Q: The target is a DUF2508 domain-containing protein from Peptostreptococcaceae, possibly just one domain of it, and the binder is a 90-residue minibinder.

Target sequence: MTYINFFKKEIDEEDQLINELRNAYSDLKSAESFFQSVKDPDLVDYAVFRLEAAKSRYSYFLKKAKESGVKSKSVYSL

Starting binder: HLSSSETTALVRRIVERVNRRHGLRAELEGAEGDVDGGVLFIDLRLIDPDDPSRVANVQLLVLSSDPDALTEDEIEEALSEHLLAVRAHL

The predicted pose of the binder on its target:
């Protein structure tokens, strides 16, 4: 494995962390919106479980991002 | 607690300040997150002021150094650091 492949793998992992955190945030906001809009009482339990799962996933990836020591991270394309 | 539109307005104001301070041409595409919760996702286009056909699309994550809110200074510092770094590659 060349040093270029090592750097490429590490960059992909950091990009994946940013993507996972952003996806978890988006899912959390979607779950919150669904919970606030649900009208069918048969869907309330589902809405609650979905919201709690989204909170847990978001909390996990936020914790991982902060443990990495990152204060800011960017990716760009030309 | 900031709304989505208040977050966008805050970030746009900071981007305009960064542009003036560093001679950059960054355009805000969108901002989302929870400033009070210490996380912000910012999408930008960075344009070479000398050659407008040279553009970078930039995705920036900013995290607070404390467990609480992001400060305007943290957001500005992150924007300055990352946009200057990307500018060097245009």
């Amino acid at each position: 494995m060349t040093y270029i492949n090592f750097f490429k793998k590490e960059i992909d992992e950091e990009d994946q962390l940013i993507n996972e955190l952003r996806n978890a945030y988006s899912d959390l906001k979607s779950a919150e919106s669904f919970f606030q809009s649900v009208k069918d009482p048969d869907l309330v339990d589902y809405a609650v479980f979905r919201l709690e799962a989204a909170k847990s996933r978001y909390s996990y990836f936020l914790k991982k991002a902060k443990e990495s020591g990152v204060k800011s991270k960017s990716v760009y394309s030309l | 607690h900031l709304s989505s539109s208040e977050t966008t307005a805050l970030v746009r104001r900071i981007v305009e300040r960064v542009n003036r301070r560093h001679g950059l041409r960054a355009e805000l595409e969108g901002a989302e997150g929870d400033v009070d919760g210490g996380v912000l996702f910012i999408d930008l286009r960075l344009i070479d002021p000398d050659d407008p056909s040279r553009v970078a699309n930039v995705q920036l994550l900013v995290l607070s150094s404390d467990p609480d809110a992001l400060t305007e200074d943290e957001i500005e510092e992150a924007l300055s650091e990352h946009l200057l770094a990307v500018r060097a590659h245009l």

How does this design sit on the target?

A: Every structure and effect here is a prediction, with no binding measurements behind it. The binder's third strand pairs with a target strand: the backbones of binder residues N57, Q59, L61 and L63 hydrogen-bond to target S77, V75, K73 and K71, respectively. Binder F41 covers the target's helical residues L21, R22 and Y25, while binder E32 and D43 form salt bridges with that arginine. From the binder's second helix, H82 meets target S72 to S74, and V86 and H89 rest against target Y76. This design is the reference until a mutant is favored over it.

Q: What does E32D+F41H+L60Y do? E32 and F41 both engage target R22 and Y25, while L60 skims the target strand.

A: It is predicted to bind far more weakly. D32 turns to target Y25 and K29, H41 keeps Y25 and hydrogen-bonds to Y58, and Y60 meets S74. Target R22 loses both salt bridges and, like L21, its phenylalanine cover, which probably outweighs the gains.

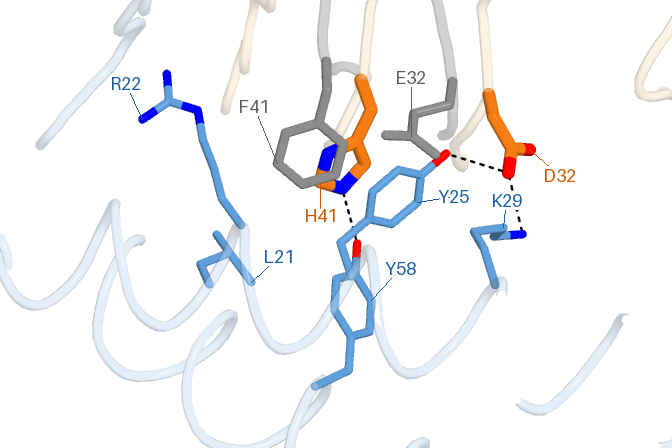
F41H and E32D near target L21, R22, Y25, K29 and Y58, with old side chains gray, new ones orange and target residues blue. In every panel, a dashed line is a polar contact in that particular model; the text goes by what most predictions agree on, which may be fewer bonds.

Q: And G33W+V58M? G33 makes a backbone hydrogen bond to target Y25; V58 only brushes S74 to Y76.

A: Predicted binding is about unchanged. The glycine's bond and binder E32's salt bridge go, but M58 reaches target Y76 and binder D34 engages target Y25 and Y58, perhaps compensating.

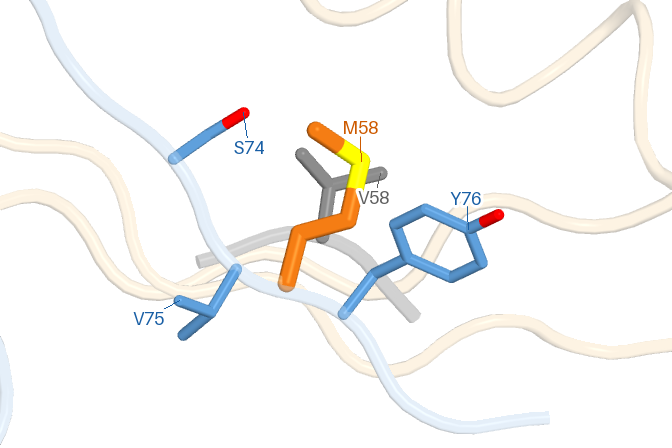
V58M beside target S74, V75 and Y76.

Q: How about L61R+E81D+L90I? L61 lies against target L21, and E81 and L90 graze S72 and L78.

A: The modelled interaction gets weaker. R61 reaches target I18 but brings a positive charge close to R22, a likely source of repulsion. I90 gains target L78, while binder H89 leaves Y76.

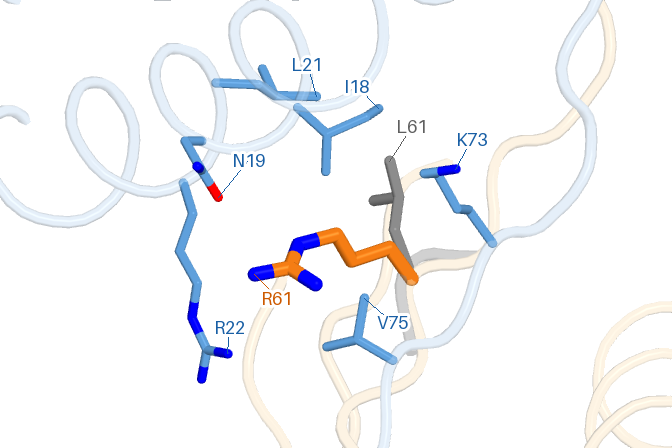
L61R near target I18, L21 and R22.

Q: What about V39W+H82Y? V39 hardly reaches target Y58, whereas H82 hydrogen-bonds to S72 and S74.

A: The calculation strongly disfavors it. W39 spreads across the target helices, but binder F41 loses target L21 and Y25, and binder D43 loses its salt bridge. Y82 keeps only contact with target S72. Crowding by tryptophan and the missing histidine bonds could both contribute.

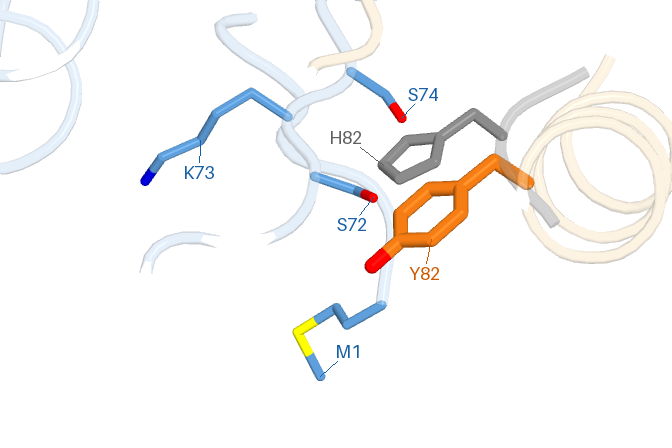
H82Y beside target S72, K73 and S74.

Q: In L61Y+E72D, the leucine touches target L21 and the glutamate has no lasting contact. What happens?

A: This mutant is predicted to bind more tightly and becomes the reference. Y61 keeps its backbone bond and rests on target I18, though binder F41 loses target Y25. D72 stays out of contact, so an uncharged ring suiting this hydrophobic patch is the likelier explanation, although neither mutation appears alone.

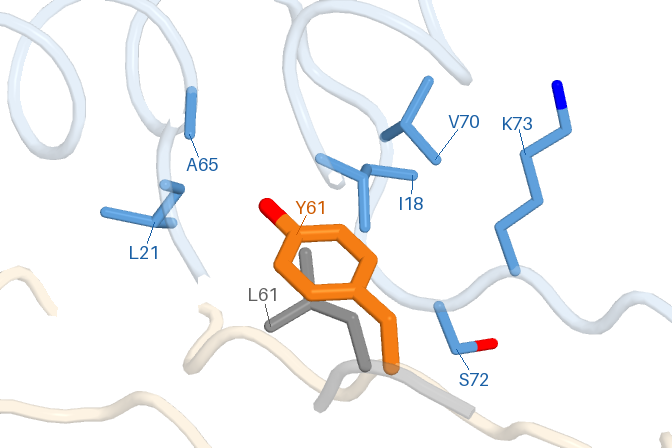
L61Y near target I18, L21 and V70.

Q: On that background, what does E32D+N57L+A78E do? E32 pairs with target R22, N57 bonds to S77 through its backbone, and A78 skims S72.

A: Binding is predicted to be greatly impaired. L57 keeps the backbone bond and E78 adds a hydrogen bond to target S72, but the shorter D32 forms no salt bridge. That loss may contribute, though G33W+V58M tolerates it.

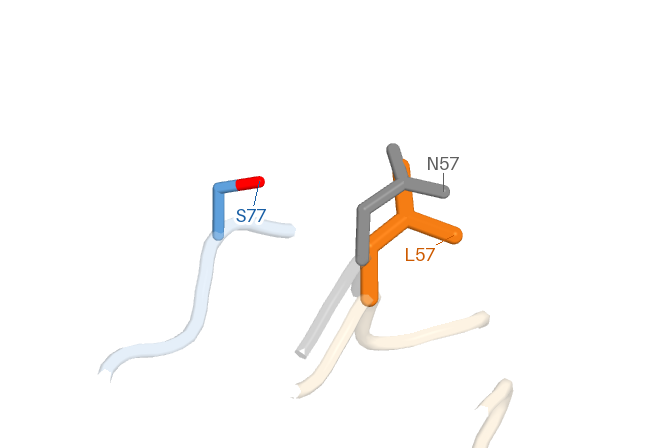
N57L beside target S77.

Q: And G38S+D43N+V86L? G38 grazes target K66, D43 pairs with R22, and V86 leans on Y76.

A: The modelled interaction becomes much weaker. S38 meets target L62 and L86 retains Y76, but neutral N43 loses R22, as does binder E32. Leaving the arginine without either acidic partner is a plausible cause.

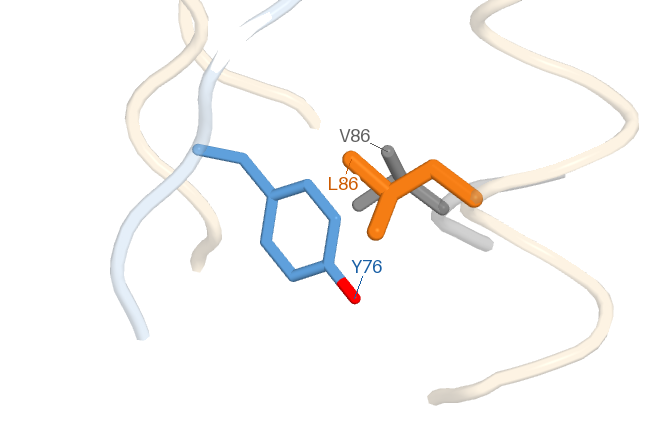
V86L beside target Y76.

Q: What about N57T+Y61F+S65L? N57 pairs with target S77, Y61 touches I18, and S65, in a loop, hydrogen-bonds to K71.

A: The calculation favors it, making it the new reference. T57 preserves strand pairing. F61, lacking the hydroxyl, contacts target I18, L21 and V70, and L65 lies along K66, G69 and K71. Better nonpolar packing probably helps, but the credit cannot be divided.

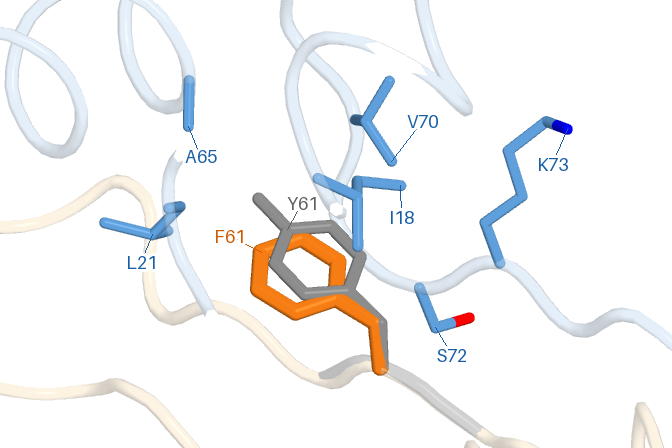
Y61F among target I18, L21 and V70.

Q: How does F41Q+A56Y+L63E fare? F41 covers target L21, R22 and Y25, A56 brushes S77 and L78, and L63 lies against A65 and K66.

A: It is strongly disfavored, and the binder's placement is too uncertain to describe new contacts. Making two hydrophobic interface residues polar could be responsible.

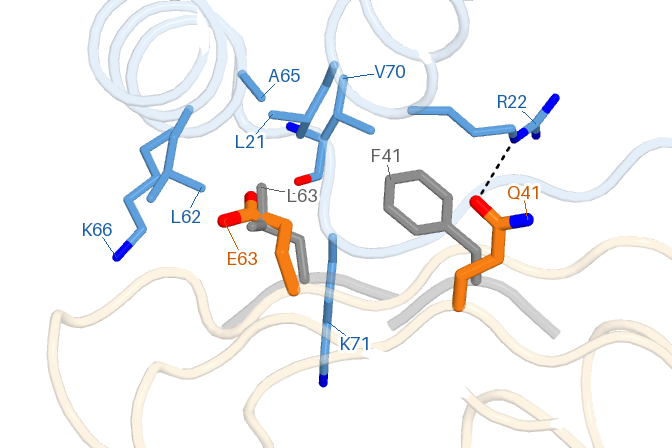
L63E and F41Q with target L21, R22, A65 and K66.

Q: And V39D+A56M? V39 lightly touches target L21, Y58 and L62, and A56 is at the interface's edge.

A: Much weaker binding is predicted. D39 hydrogen-bonds to target Y58 and touches L62, M56 reaches Y76 and L78, and binder F61 loses target V70. Placing a carboxylate among largely nonpolar residues may cost more than its hydrogen bond returns.

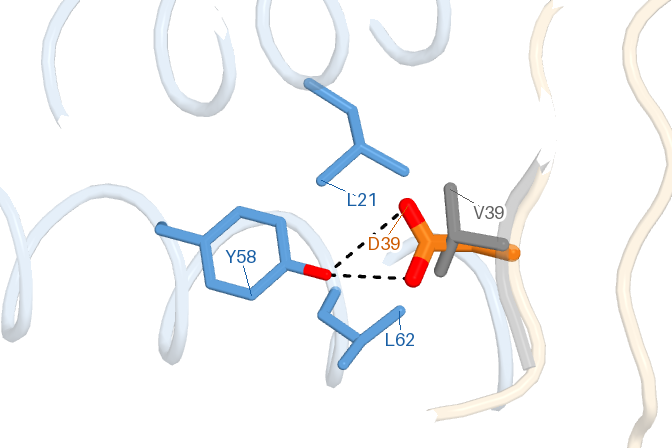
V39D near target L21, Y58 and L62.

Q: What of S5A+T57D+D66G? S5 has no stable target contact, while T57 and D66 make backbone bonds to target S77 and K66.

A: The calculation shows no clear preference. Both bonds survive, presumably because they need no particular side chain. Binder F61 loses target V70 without evident cost.

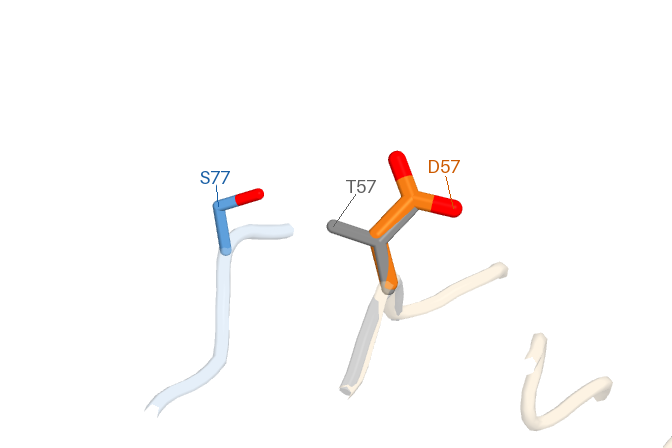
T57D beside target S77.

Q: How about E32M+A78T+H82D? E32 pairs with target R22, A78 skims S72, and H82 spans S72 to S74.

A: This is predicted to impair binding severely. M32 touches target R22 and Y25 but cannot form a salt bridge, T78 adds little, and D82 merely touches S74. The lost polar interactions at both sites probably matter.

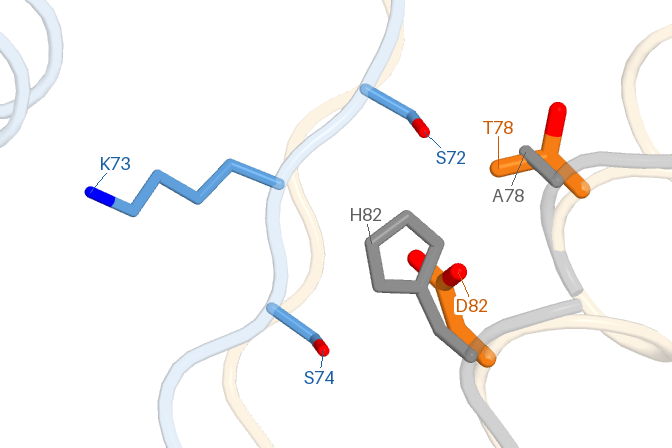
H82D and A78T near target S72, K73 and S74.

Q: And G33I+E81Y? G33 bonds to target Y25, and E81 just reaches S72.

A: The mutant is heavily disfavored. I33 loses the bond, Y81 finds no steady partner, and binder E32 loses its salt bridge. Since G33W+V58M absorbs similar losses, the contacts do not explain so large a drop.

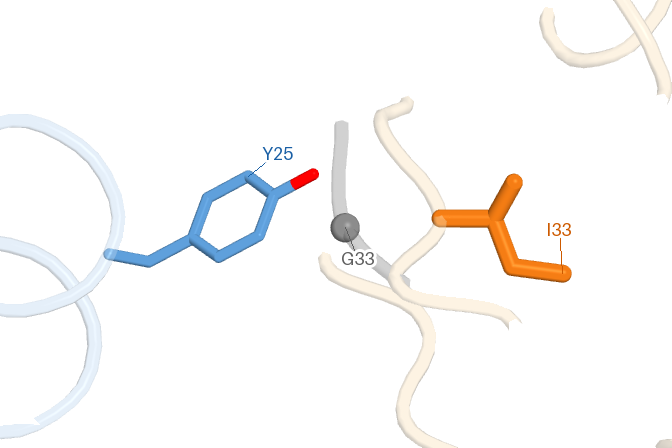
G33I beside target Y25.

Q: What does Q59E+D66N do? Both residues hydrogen-bond through their backbones, to target V75 and K66.

A: Modelled binding stays about level. Both bonds remain, which fits positions that contribute mainly backbone.

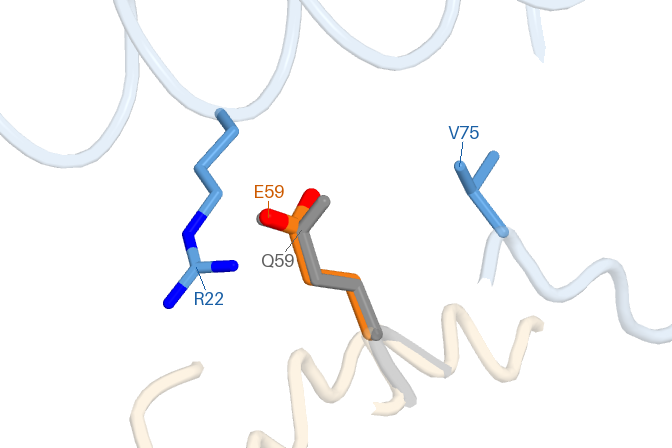
Q59E near target R22 and V75.

Q: What about F41S+L63I+L65F? F41 covers target L21, R22 and Y25, L63 touches A65 and K66, and L65 touches K66, G69 and K71.

A: It is expected to bind far more weakly. S41 scarcely reaches target R22, which loses both salt bridges. I63 shifts to target I18 and L21, and F65 loses K66. Removing the ring at binder position 41 is a likely contributor, as every replacement there accompanies a large drop, though always with other mutations.

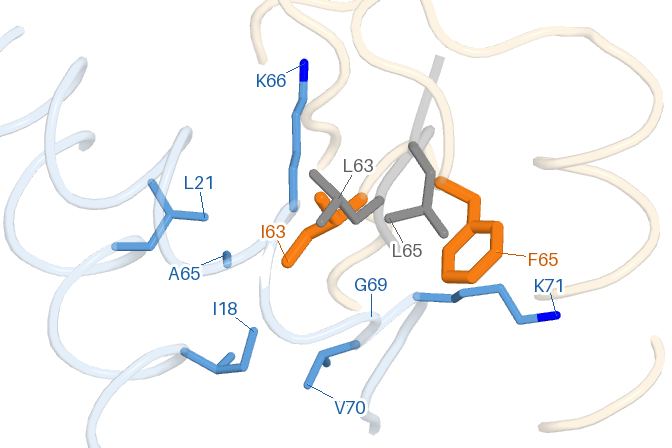
L63I and L65F near target I18, L21, K66, G69 and K71.

Q: And V55T+L65P? V55 brushes target S77 and L78, while L65 lies along K66, G69 and K71.

A: Predicted binding hardly moves. T55 stays peripheral, and P65 gives up nearly all the leucine's contacts. That packing seems dispensable, hinting that F61 matters more to the earlier gain.

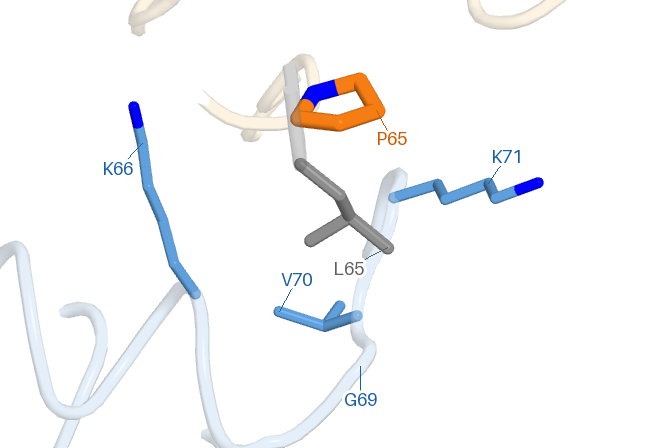
L65P near target K66, G69 and K71.

Q: How does R45K+Q59Y+L63Q fare? R45 makes no steady contact, Q59 pairs with target V75, and L63 rests on A65 and K66.

A: It is neither favored nor disfavored. Y59 adds side-chain contact with target V75. Q63 retains the packing and hydrogen-bonds to the backbone of target A65 and V70, which may offset its greater polarity.

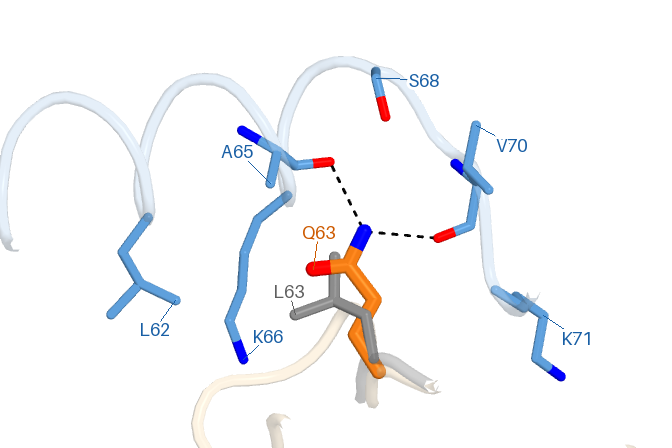
L63Q near target A65, K66, V70 and K71.

Q: What about F61M+L63E? F61 contacts target I18, L21 and V70, and L63 contacts A65 and K66.

A: The modelled interaction weakens sharply. Of the ring's three partners, M61 keeps only target I18. E63 still touches target A65 and K66 and bonds to the lysine's backbone, but forms no salt bridge. Since glutamine is tolerated there, an unpaired charge may be a problem, along with the lost ring.

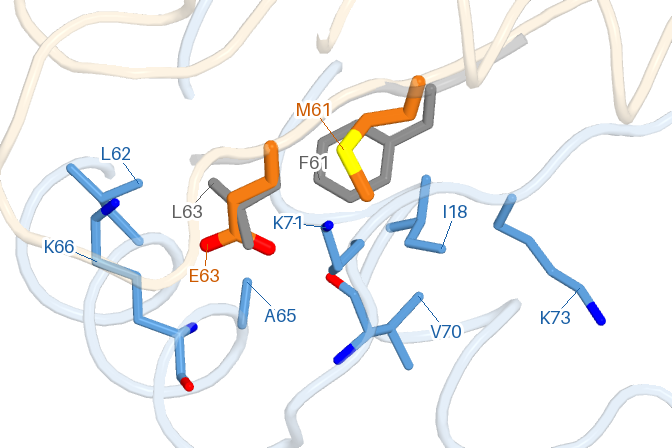
L63E and F61M near target I18, A65, K66 and V70.

Q: And V58I+E81R? V58 skims target S74 to Y76, and E81 skims S72.

A: Predicted binding is essentially the same. I58 remains marginal, and R81 gains a hydrogen bond to target S72, perhaps too exposed to add much.

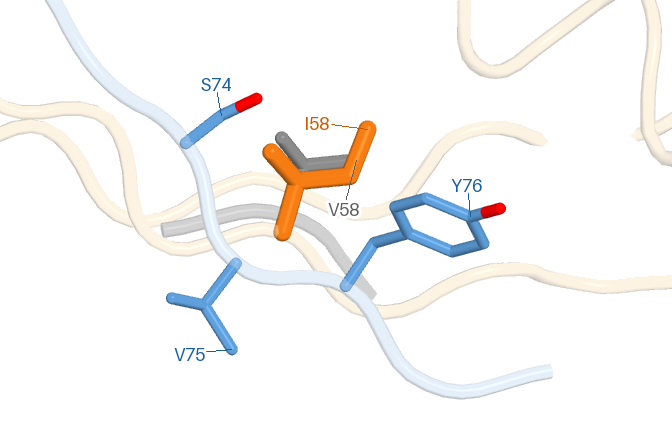
V58I beside target S74, V75 and Y76.

Q: Which design is best overall?

A: The reference carrying N57T+L61F+S65L+E72D relative to the start. It is predicted to bind far more tightly than the starting design, with a confidently modelled interface.

Final sequence: HLSSSETTALVRRIVERVNRRHGLRAELEGAEGDVDGGVLFIDLRLIDPDDPSRVATVQLFVLSLDPDALTDDEIEEALSEHLLAVRAHL

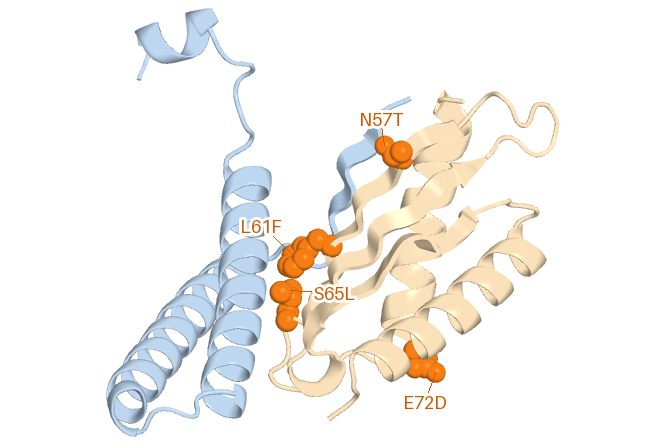
The final complex, with the target pale blue, the binder pale orange and side chains that differ from the start as orange spheres.

Q: What does this target want from a binder?

A: The predictions favor a strand paired with target K71 to S77 through binder positions 57, 59, 61 and 63, with hydrophobic support beside it. They favor an aromatic at 61, particularly phenylalanine, against target I18 and L21, and phenylalanine at 41 over target L21, R22 and Y25. Binder E32 and D43 supply acidic partners for target R22, binder H82 bonds to the target's serines 72 and 74, and binder V86 and H89 cover target Y76. Position 63 suits leucine or neutral glutamine, while 59, 65 and 66 look more permissive.

Disfavored mutants suggest avoiding a positive charge at binder position 61, an acid at 63 or 39, tryptophan at 39, and replacement of F41, H82 or the acids facing target R22. Because mutations come in groups, each assignment is an inference, but added contacts generally fail to rescue predicted binding when these central interactions are disturbed.